# Antibody Fv variants against a halobacterial DUF222 protein

The target is a DUF222 domain-containing protein from Halobacteria.

Target sequence: MTVDTGEAPITGAVVERVAQGVDPTPSAIADALLALNAELIGRHGELERRAVHVTVDGTRAYRVGRDEWAALLDDFDFDESTAAALRLAHTEQARLLFATAVGADDRFTSDEAGVVVGIDTAEQF

Starting Fv, with heavy (H:) and light (L:) chains each numbered sequentially: VH: QVQLVQSGAEVKKPGSSVKVSCKASGGDFRVDGYHWVRQAPGQGLEWIGRIIPIISMTNYNQKFKGRATITADKSTSTAYMELSSLRSEDTAVYYCARWGYDYGKPSGYWGQGTLVTVSS VL: QIQLTQSPSSLSASVGDRVTITCSASSSVNRLYWYQQKPGKAPKAWIYYASTLASGVPSRFSGSGSGTDYTLTISSLQPEDFATYYCQQSSGKLWTFGGGTKVEIK

In silico complex, binder last:
Amino acid sequence: MTVDTGEAPITGAVVERVAQGVDPTPSAIADALLALNAELIGRHGELERRAVHVTVDGTRAYRVGRDEWAALLDDFDFDESTAAALRLAHTEQARLLFATAVGADDRFTSDEAGVVVGIDTAEQF
Amino acid sequence: QVQLVQSGAEVKKPGSSVKVSCKASGGDFRVDGYHWVRQAPGQGLEWIGRIIPIISMTNYNQKFKGRATITADKSTSTAYMELSSLRSEDTAVYYCARWGYDYGKPSGYWGQGTLVTVSS
Amino acid sequence: QIQLTQSPSSLSASVGDRVTITCSASSSVNRLYWYQQKPGKAPKAWIYYASTLASGVPSRFSGSGSGTDYTLTISSLQPEDFATYYCQQSSGKLWTFGGGTKVEIK
């Protein structure tokens, strides 16, 4: 049984795998993903203009640098372990989307991370 | 649209505590930021603190550390701010404000305010 | 903690005048907002992200700036624009308000 990630476009399976390597529980990671997703919906346009991205079935994945990813957490007070879990979950989900997209370069360097947002909901607004 | 309804005005004595409520409708209460801001008569806006309910994340203006406690009840979509050890200079209108995104756009809604009068 | 300094603290102007209010931050900010407040009422969000007008805000209002220096401009002041305007930043998990600018119509 996998954790419910609600509106966040990161599957419970990804969360469960990430949780094996970090301190937060799958449920704690899912709650943090939901809070971060609310912020990401509002920042979608910023990322679209600056970051390499792909879209698969209404879900958008961005490839961003370490500093840009960290800045997404500026309005949160997450501890280091939770911040790492969020980055790893978003990055794993983004890698899956990049690997699926036709013609996309799906390689992430060690200084890169992923951001995933549902664009059908975000773009409608 | 988000609506915020606050509890009614209160008259308090110095040294007591007050707990103001803010019931939200619309939006997703769990993930929105719920902020408390006060305004003394004739004065500007002063931020007290905020909560993000689903992760119980709170942050406070250092001025109020030790006196202010902000909580939320997800089941009733209600945020609370309790201020203890009240003094006459705590007389103010206390606002709750929701920060979130409606239809992908930033949105800040404010409650109607709660007058708290501290007098002996 | 970031401090916001608004200038002027108050002003009087005639209907039709161009009015400019400034907000200076002690260090660079990521998110700057403006609020309008009329006496006896809660503040209203007026401008988001320095330059984006909130729903229902007349086009005579505009905002600009980045980093540490921001402005709110009213191109042709109207009687209903009498209010106090506050800038606010939300960077770094905390909110900070400027001291406010009271706009009075002559």

Every structure and change in binding here comes from prediction, not measurement.

## Step 1: H:R50, H:Y103 and H:G104

With R to Y at position H:50, Y to M at H:103 and G to N at H:104, predicted binding suffers badly. In the starting design, H:R50 hydrogen-bonds to the backbone of target D75, H:Y103 rests against target F125, and H:G104 grazes target I41 and G42. The variant cannot be placed reliably on the target, and no single replacement can be blamed. The starting design remains the incumbent, the best design so far.

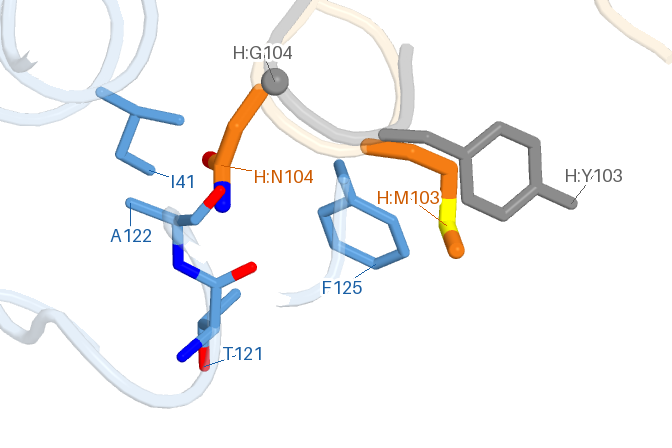
G to N at H:104 and Y to M at H:103 are laid onto the earlier pose, with old side chains gray, new ones orange, and target I41, T121, A122 and F125 blue. Dashes in these pictures mark polar contacts in a single prediction; only those that persist from model to model count as bonds in the text.

## Step 2: H:R50

Predicted engagement by the variant with R to S at position H:50 wanes sharply. Serine is probably too short to reach the backbone of target D75 as arginine does, but without a trustworthy pose the cause stays open. The incumbent stands.

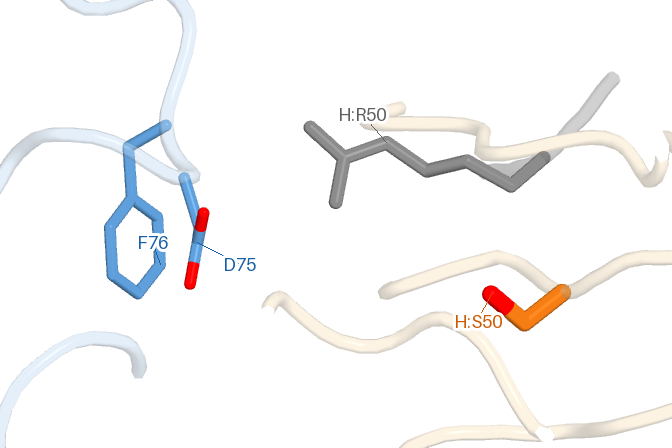
R to S at H:50 is shown with target D75 and F76.

## Step 3: H:M57

The binder bearing M to Q at position H:57 is predicted to engage the target far more tightly than the incumbent does. Methionine, in CDR-H2, lies against target loop residues F76, D77 and F78. Glutamine gives up F78, keeps the other packing and adds hydrogen bonds to the backbone of target D75 and D77. Nearby, H:I55 gains contact with target F76.

Loops often leave backbone groups unpaired, and glutamine offers them a donor and an acceptor at roughly methionine's reach, which likely explains the gain. This variant becomes the incumbent.

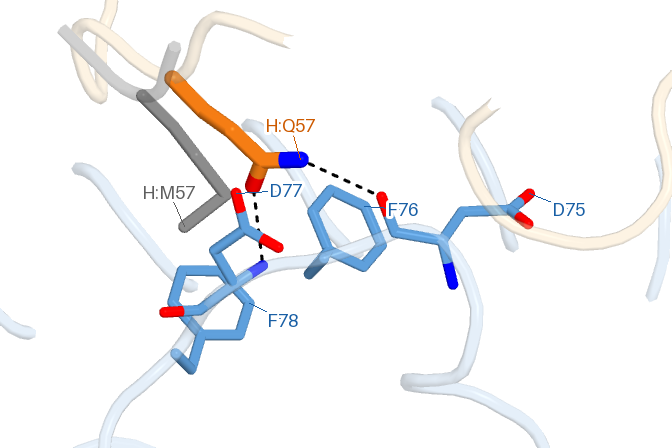
M to Q at H:57 is shown with target D75, F76, D77 and F78.

## Step 4: H:R30

With R to L at position H:30, predicted binding suffers. This CDR-H1 arginine only brushes target L34, and leucine finds no lasting contact. The added hydrophobic surface apparently goes unused, though so faint a contact hardly explains the loss. H:R30 stays.

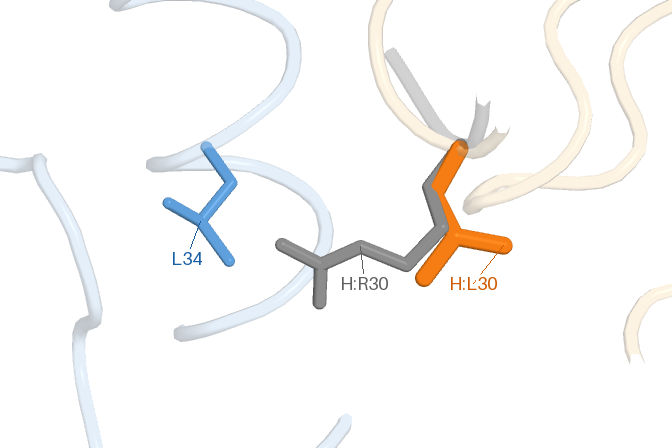
R to L at H:30 is shown with target L34.

## Step 5: H:Y101

Modelled engagement by the variant with Y to V at position H:101 falls steeply. The CDR-H3 tyrosine lies over target G42, whereas valine sits against target A38 and I41. Meanwhile L:Y49 picks up target G42 and H:V31 loses target A38. Glycine leaves a flat patch on a helix, which a broad ring plausibly covers better than a short, branched side chain. The tyrosine is kept.

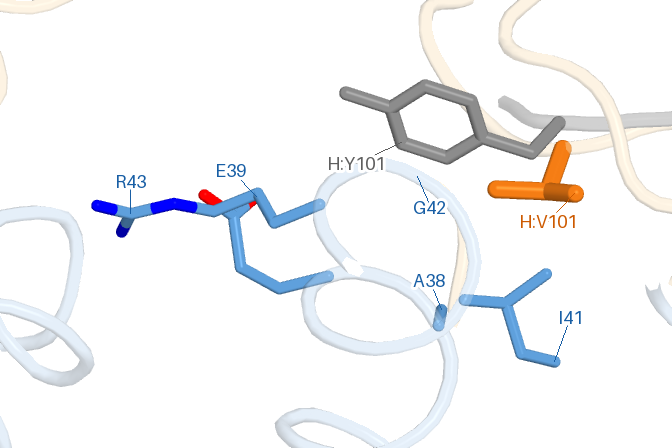
Y to V at H:101 is shown with target A38, E39, I41, G42 and R43.

## Step 6: L:S90

The binder bearing S to D at position L:90 is expected to hold the target more tightly than the incumbent does. Neither side chain at this CDR-L3 site touches the target consistently, and L:R31 loses a salt bridge to target E39, so the contacts do not explain the gain. An effect on loop shape is one possibility. L:D90 joins H:Q57 in the incumbent.

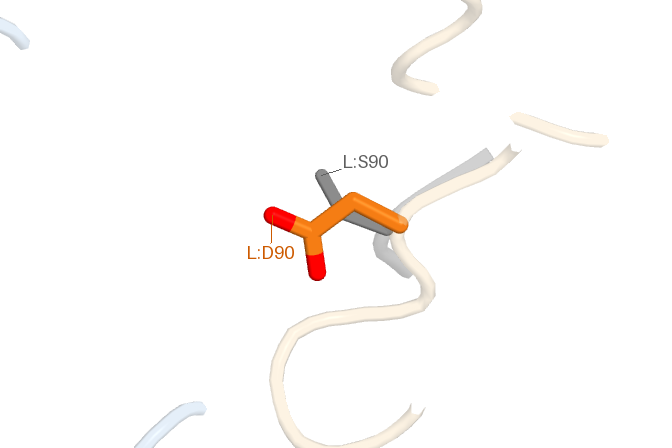
S to D at L:90 is shown, with no target residue near enough to draw.

## Step 7: H:I52, H:I55 and H:Y101

With I to V at position H:52, I to L at H:55 and Y to R at H:101, computed binding suffers heavily. In the incumbent, H:I52 leans on target F76, H:I55 fits between the target's helix (D31, A35) and loop (F76, F78), and H:Y101 covers target E39 and G42. No dependable pose emerges. Disturbed packing is a reasonable guess, but the replacements cannot be separated, and none is kept.

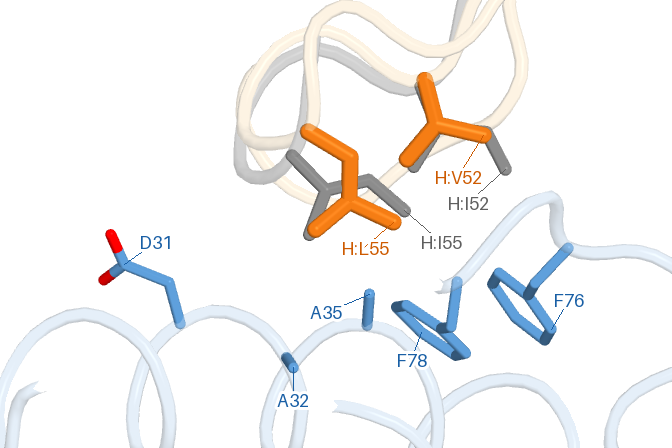
I to L at H:55 and I to V at H:52 are shown with target D31, A32, A35, F76 and F78.

## Step 8: H:R30, H:N59 and L:K93

For the variant with R to F at position H:30, N to K at H:59 and K to Y at L:93, predicted engagement drops sharply. Beforehand, H:R30 skims target L34 and H:N59 hydrogen-bonds to target D77. L:K93 lies along target D75 and F76, bonds to the F76 backbone and forms a salt bridge with D77.

Tyrosine cannot supply that charge pairing, which may contribute, but the variant's placement is uncertain and any of the replacements could be responsible. The incumbent is unchanged.

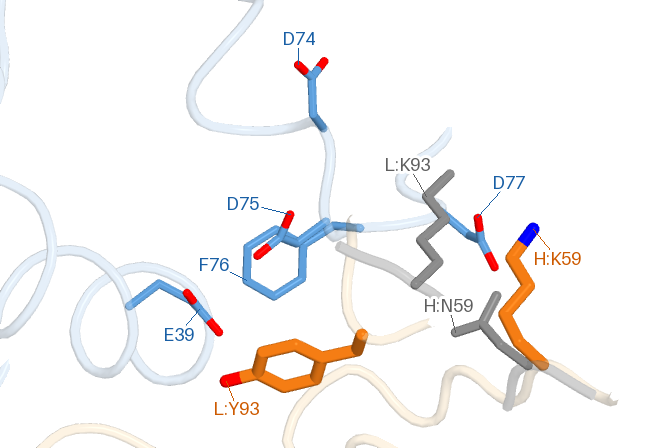
K to Y at L:93 and N to K at H:59 are laid onto the earlier pose, with target E39, D74, D75, F76 and D77.

## Step 9: H:V31, H:R50 and H:Q57

The binder bearing V to G at position H:31, R to K at H:50 and Q to N at H:57 is predicted to engage far less tightly than the incumbent does. The original valine meets target L34 and A38, while the arginine and glutamine bond to the target loop's backbone. Each replacement shortens a side chain, so lost reach is plausible, though there is no reliable pose to check it against. All are discarded.

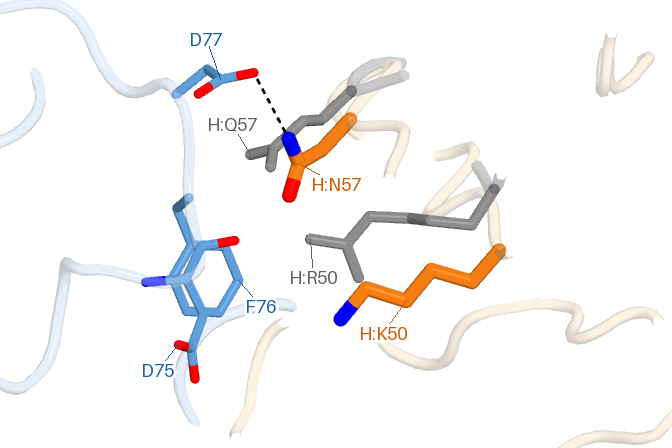
Q to N at H:57 and R to K at H:50 are shown with target D75, F76 and D77.

## Step 10: H:R50

With R to H at position H:50, predicted binding suffers greatly. The hydrogen bond to the backbone of target D75 disappears, and histidine makes no stable contact in its place, although H:Y101 gains target A38. Histidine is shorter, stiffer and mostly neutral, and may fit this site poorly for reasons beyond the missing bond. H:R50 stays.

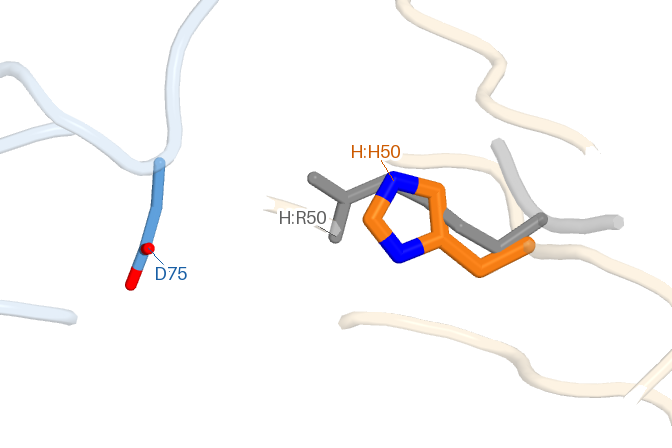
R to H at H:50 is shown with target D75.

## Step 11: H:D32, H:I54 and H:G108

For the variant with D to Y at position H:32, I to V at H:54 and G to V at H:108, modelled engagement intensifies. H:V54 keeps isoleucine's contacts with target D31 and A35 but loses L34, and H:Y101 gains target I41. Positions H:32 and H:108 have no persistent target contact before or after.

Removing a negative charge near an acidic target could help, as could stiffening CDR-H3 by replacing a glycine, but neither effect is isolated. All three replacements enter the incumbent.

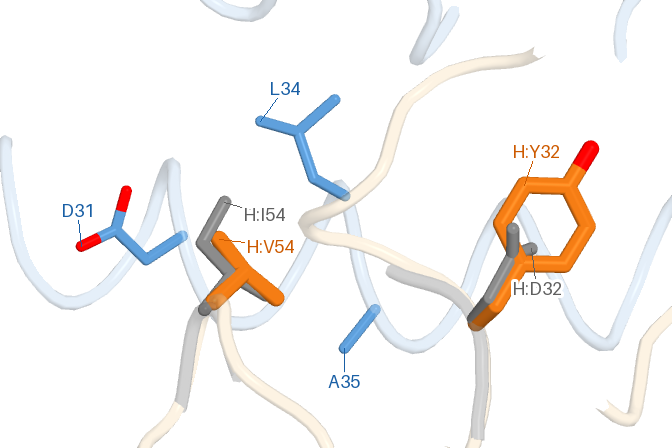
I to V at H:54 and D to Y at H:32 are shown with target D31, L34 and A35.

## Step 12: H:G104

The binder bearing G to F at position H:104 is predicted to engage about as tightly as the incumbent does. Glycine scarcely reaches target I41 and G42, while phenylalanine nestles against target I41, H44, I119 and F125. H:Y101 loses its contact with target E39, so the new packing may be offset by a cost nearby. The glycine is kept.

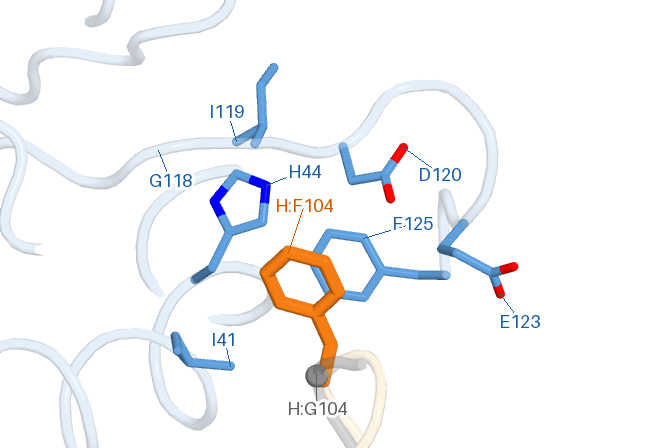
G to F at H:104 is shown with target residues including I41, H44, I119 and F125.

## Step 13: H:T58

With T to N at position H:58, computed binding is essentially unaffected. Both residues only graze target D77, suggesting that this side chain contributes little despite sitting between the hydrogen-bonding H:Q57 and H:N59. The incumbent stands.

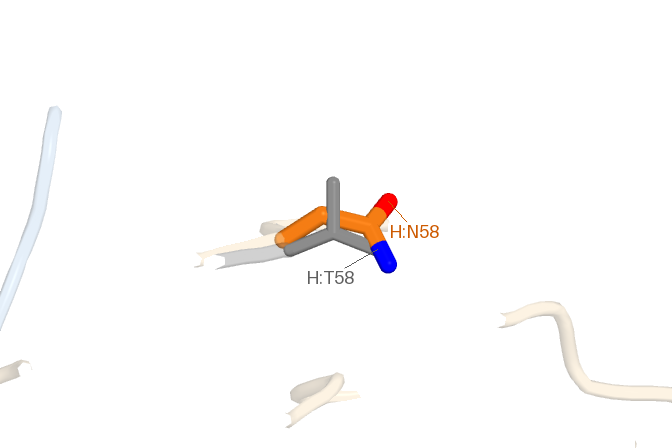
T to N at H:58 is shown, with no target residue close enough to draw.

## Step 14: H:Y103

Predicted engagement by the variant with Y to I at position H:103 persists about unchanged. Tyrosine now makes only glancing contact with target D120 and E123, and isoleucine with E123 alone. The ring appears dispensable at this edge of the interface, but the replacement is not adopted.

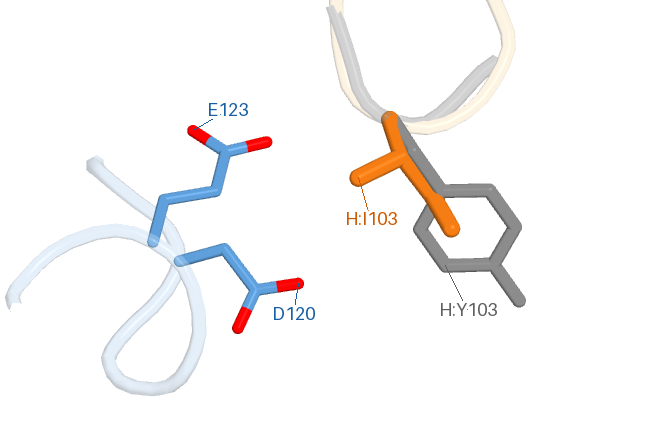
Y to I at H:103 is shown with target D120 and E123.

## Step 15: H:R50

The binder bearing R to Q at position H:50 is expected to engage about as tightly as the incumbent does. Glutamine loses the bond to the backbone of target D75 and has no regular contact of its own. H:N59 loses its hydrogen bond to target D77, and L:K93 gives up its packing and backbone bond with target F76 while gaining a salt bridge to target E39.

Arginine's hydrogen bond is therefore not indispensable, at least in this background, which differs from those used for serine and histidine. The new salt bridge may compensate. The incumbent keeps H:R50.

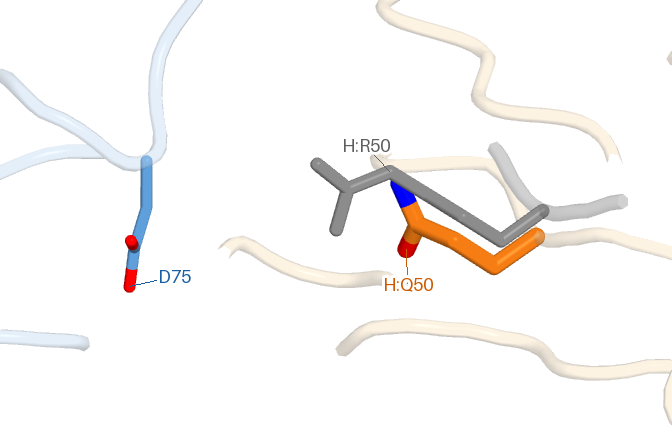
R to Q at H:50 is shown with target D75.

## Step 16: H:T58

With T to Q at position H:58, predicted binding hardly moves. The longer amide still only brushes target D77, as threonine and asparagine do, which again suggests a tolerant site. H:T58 stays.

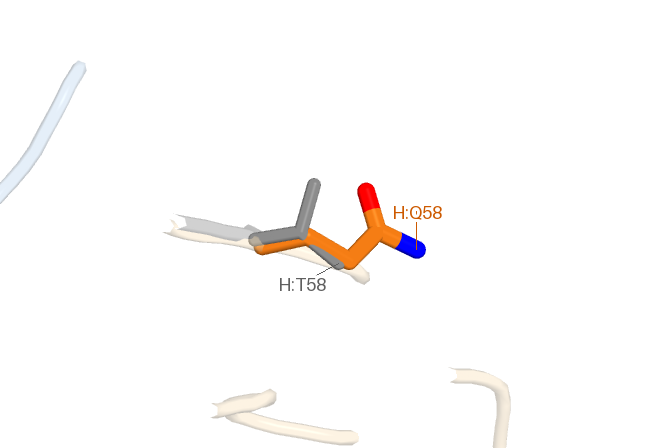
T to Q at H:58 is shown, with no target residue within drawing range.

## Step 17: H:Q57

Modelled engagement by the variant with Q to K at position H:57 wanes drastically. Glutamine lies against target F76 and D77, bonding to the backbone of D75 and D77 and to the D77 side chain. The lysine variant yields no credible pose. Although its charge seems suited to an acidic loop, lysine is longer and cannot accept hydrogen bonds, so the site probably rewards glutamine's geometry over charge. H:Q57 is retained.

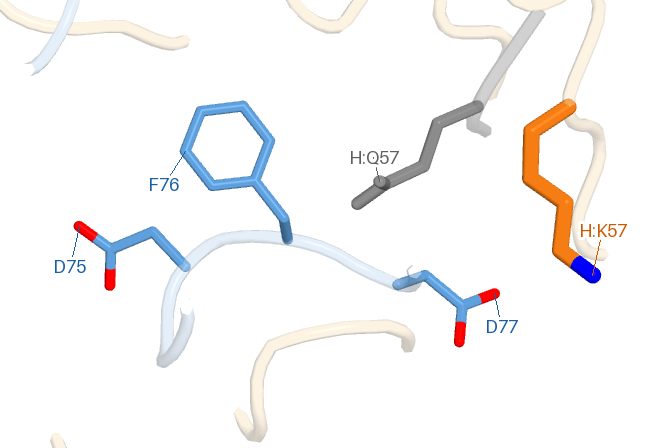
Q to K at H:57 is shown with target D75, F76 and D77.

## The resulting design and what the target wants

The best design overall is the incumbent from step 11, predicted to bind far better than the start. It carries D to Y at H:32, I to V at H:54, M to Q at H:57, G to V at H:108 and S to D at L:90.

Final sequence: VH: QVQLVQSGAEVKKPGSSVKVSCKASGGDFRVYGYHWVRQAPGQGLEWIGRIIPVISQTNYNQKFKGRATITADKSTSTAYMELSSLRSEDTAVYYCARWGYDYGKPSVYWGQGTLVTVSS VL: QIQLTQSPSSLSASVGDRVTITCSASSSVNRLYWYQQKPGKAPKAWIYYASTLASGVPSRFSGSGSGTDYTLTISSLQPEDFATYYCQQDSGKLWTFGGGTKVEIK

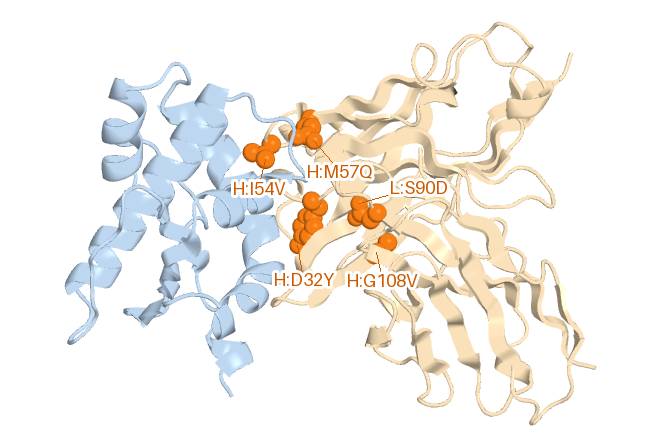
The whole final complex shows the target in pale blue and the binder in pale orange, with side chains that differ from the start as orange spheres.

The predictions favor a binder that grips both the target's D75 to F78 loop and its helical surface from D31 to R43. At the loop, the clearest preference is glutamine at H:57, an amide long enough to bond to the backbone. It is supported by hydrogen bonds from H:R50 and H:N59, and by positive charges at L:K93 and L:R31 that pair with target D77 and D75, respectively, although L:R31 also sits near the like charge of target R43.

Aliphatic side chains supply much of the packing: H:V31 and H:V54 on the helix, H:I52 on target F76, and H:I55 bridging helix and loop. Tyrosine is favored at H:101, where it covers the patch around target G42. L:D90 helps without direct contact, while H:Y32, H:V54 and H:V108 are supported only as a set.

The predictions argue against methionine or lysine at H:57, valine at H:101, leucine at H:30, and serine or histidine at H:50, where glutamine is tolerated in the final background. The single replacements at H:58, H:103 and H:104 make little predicted difference, even when they add contacts.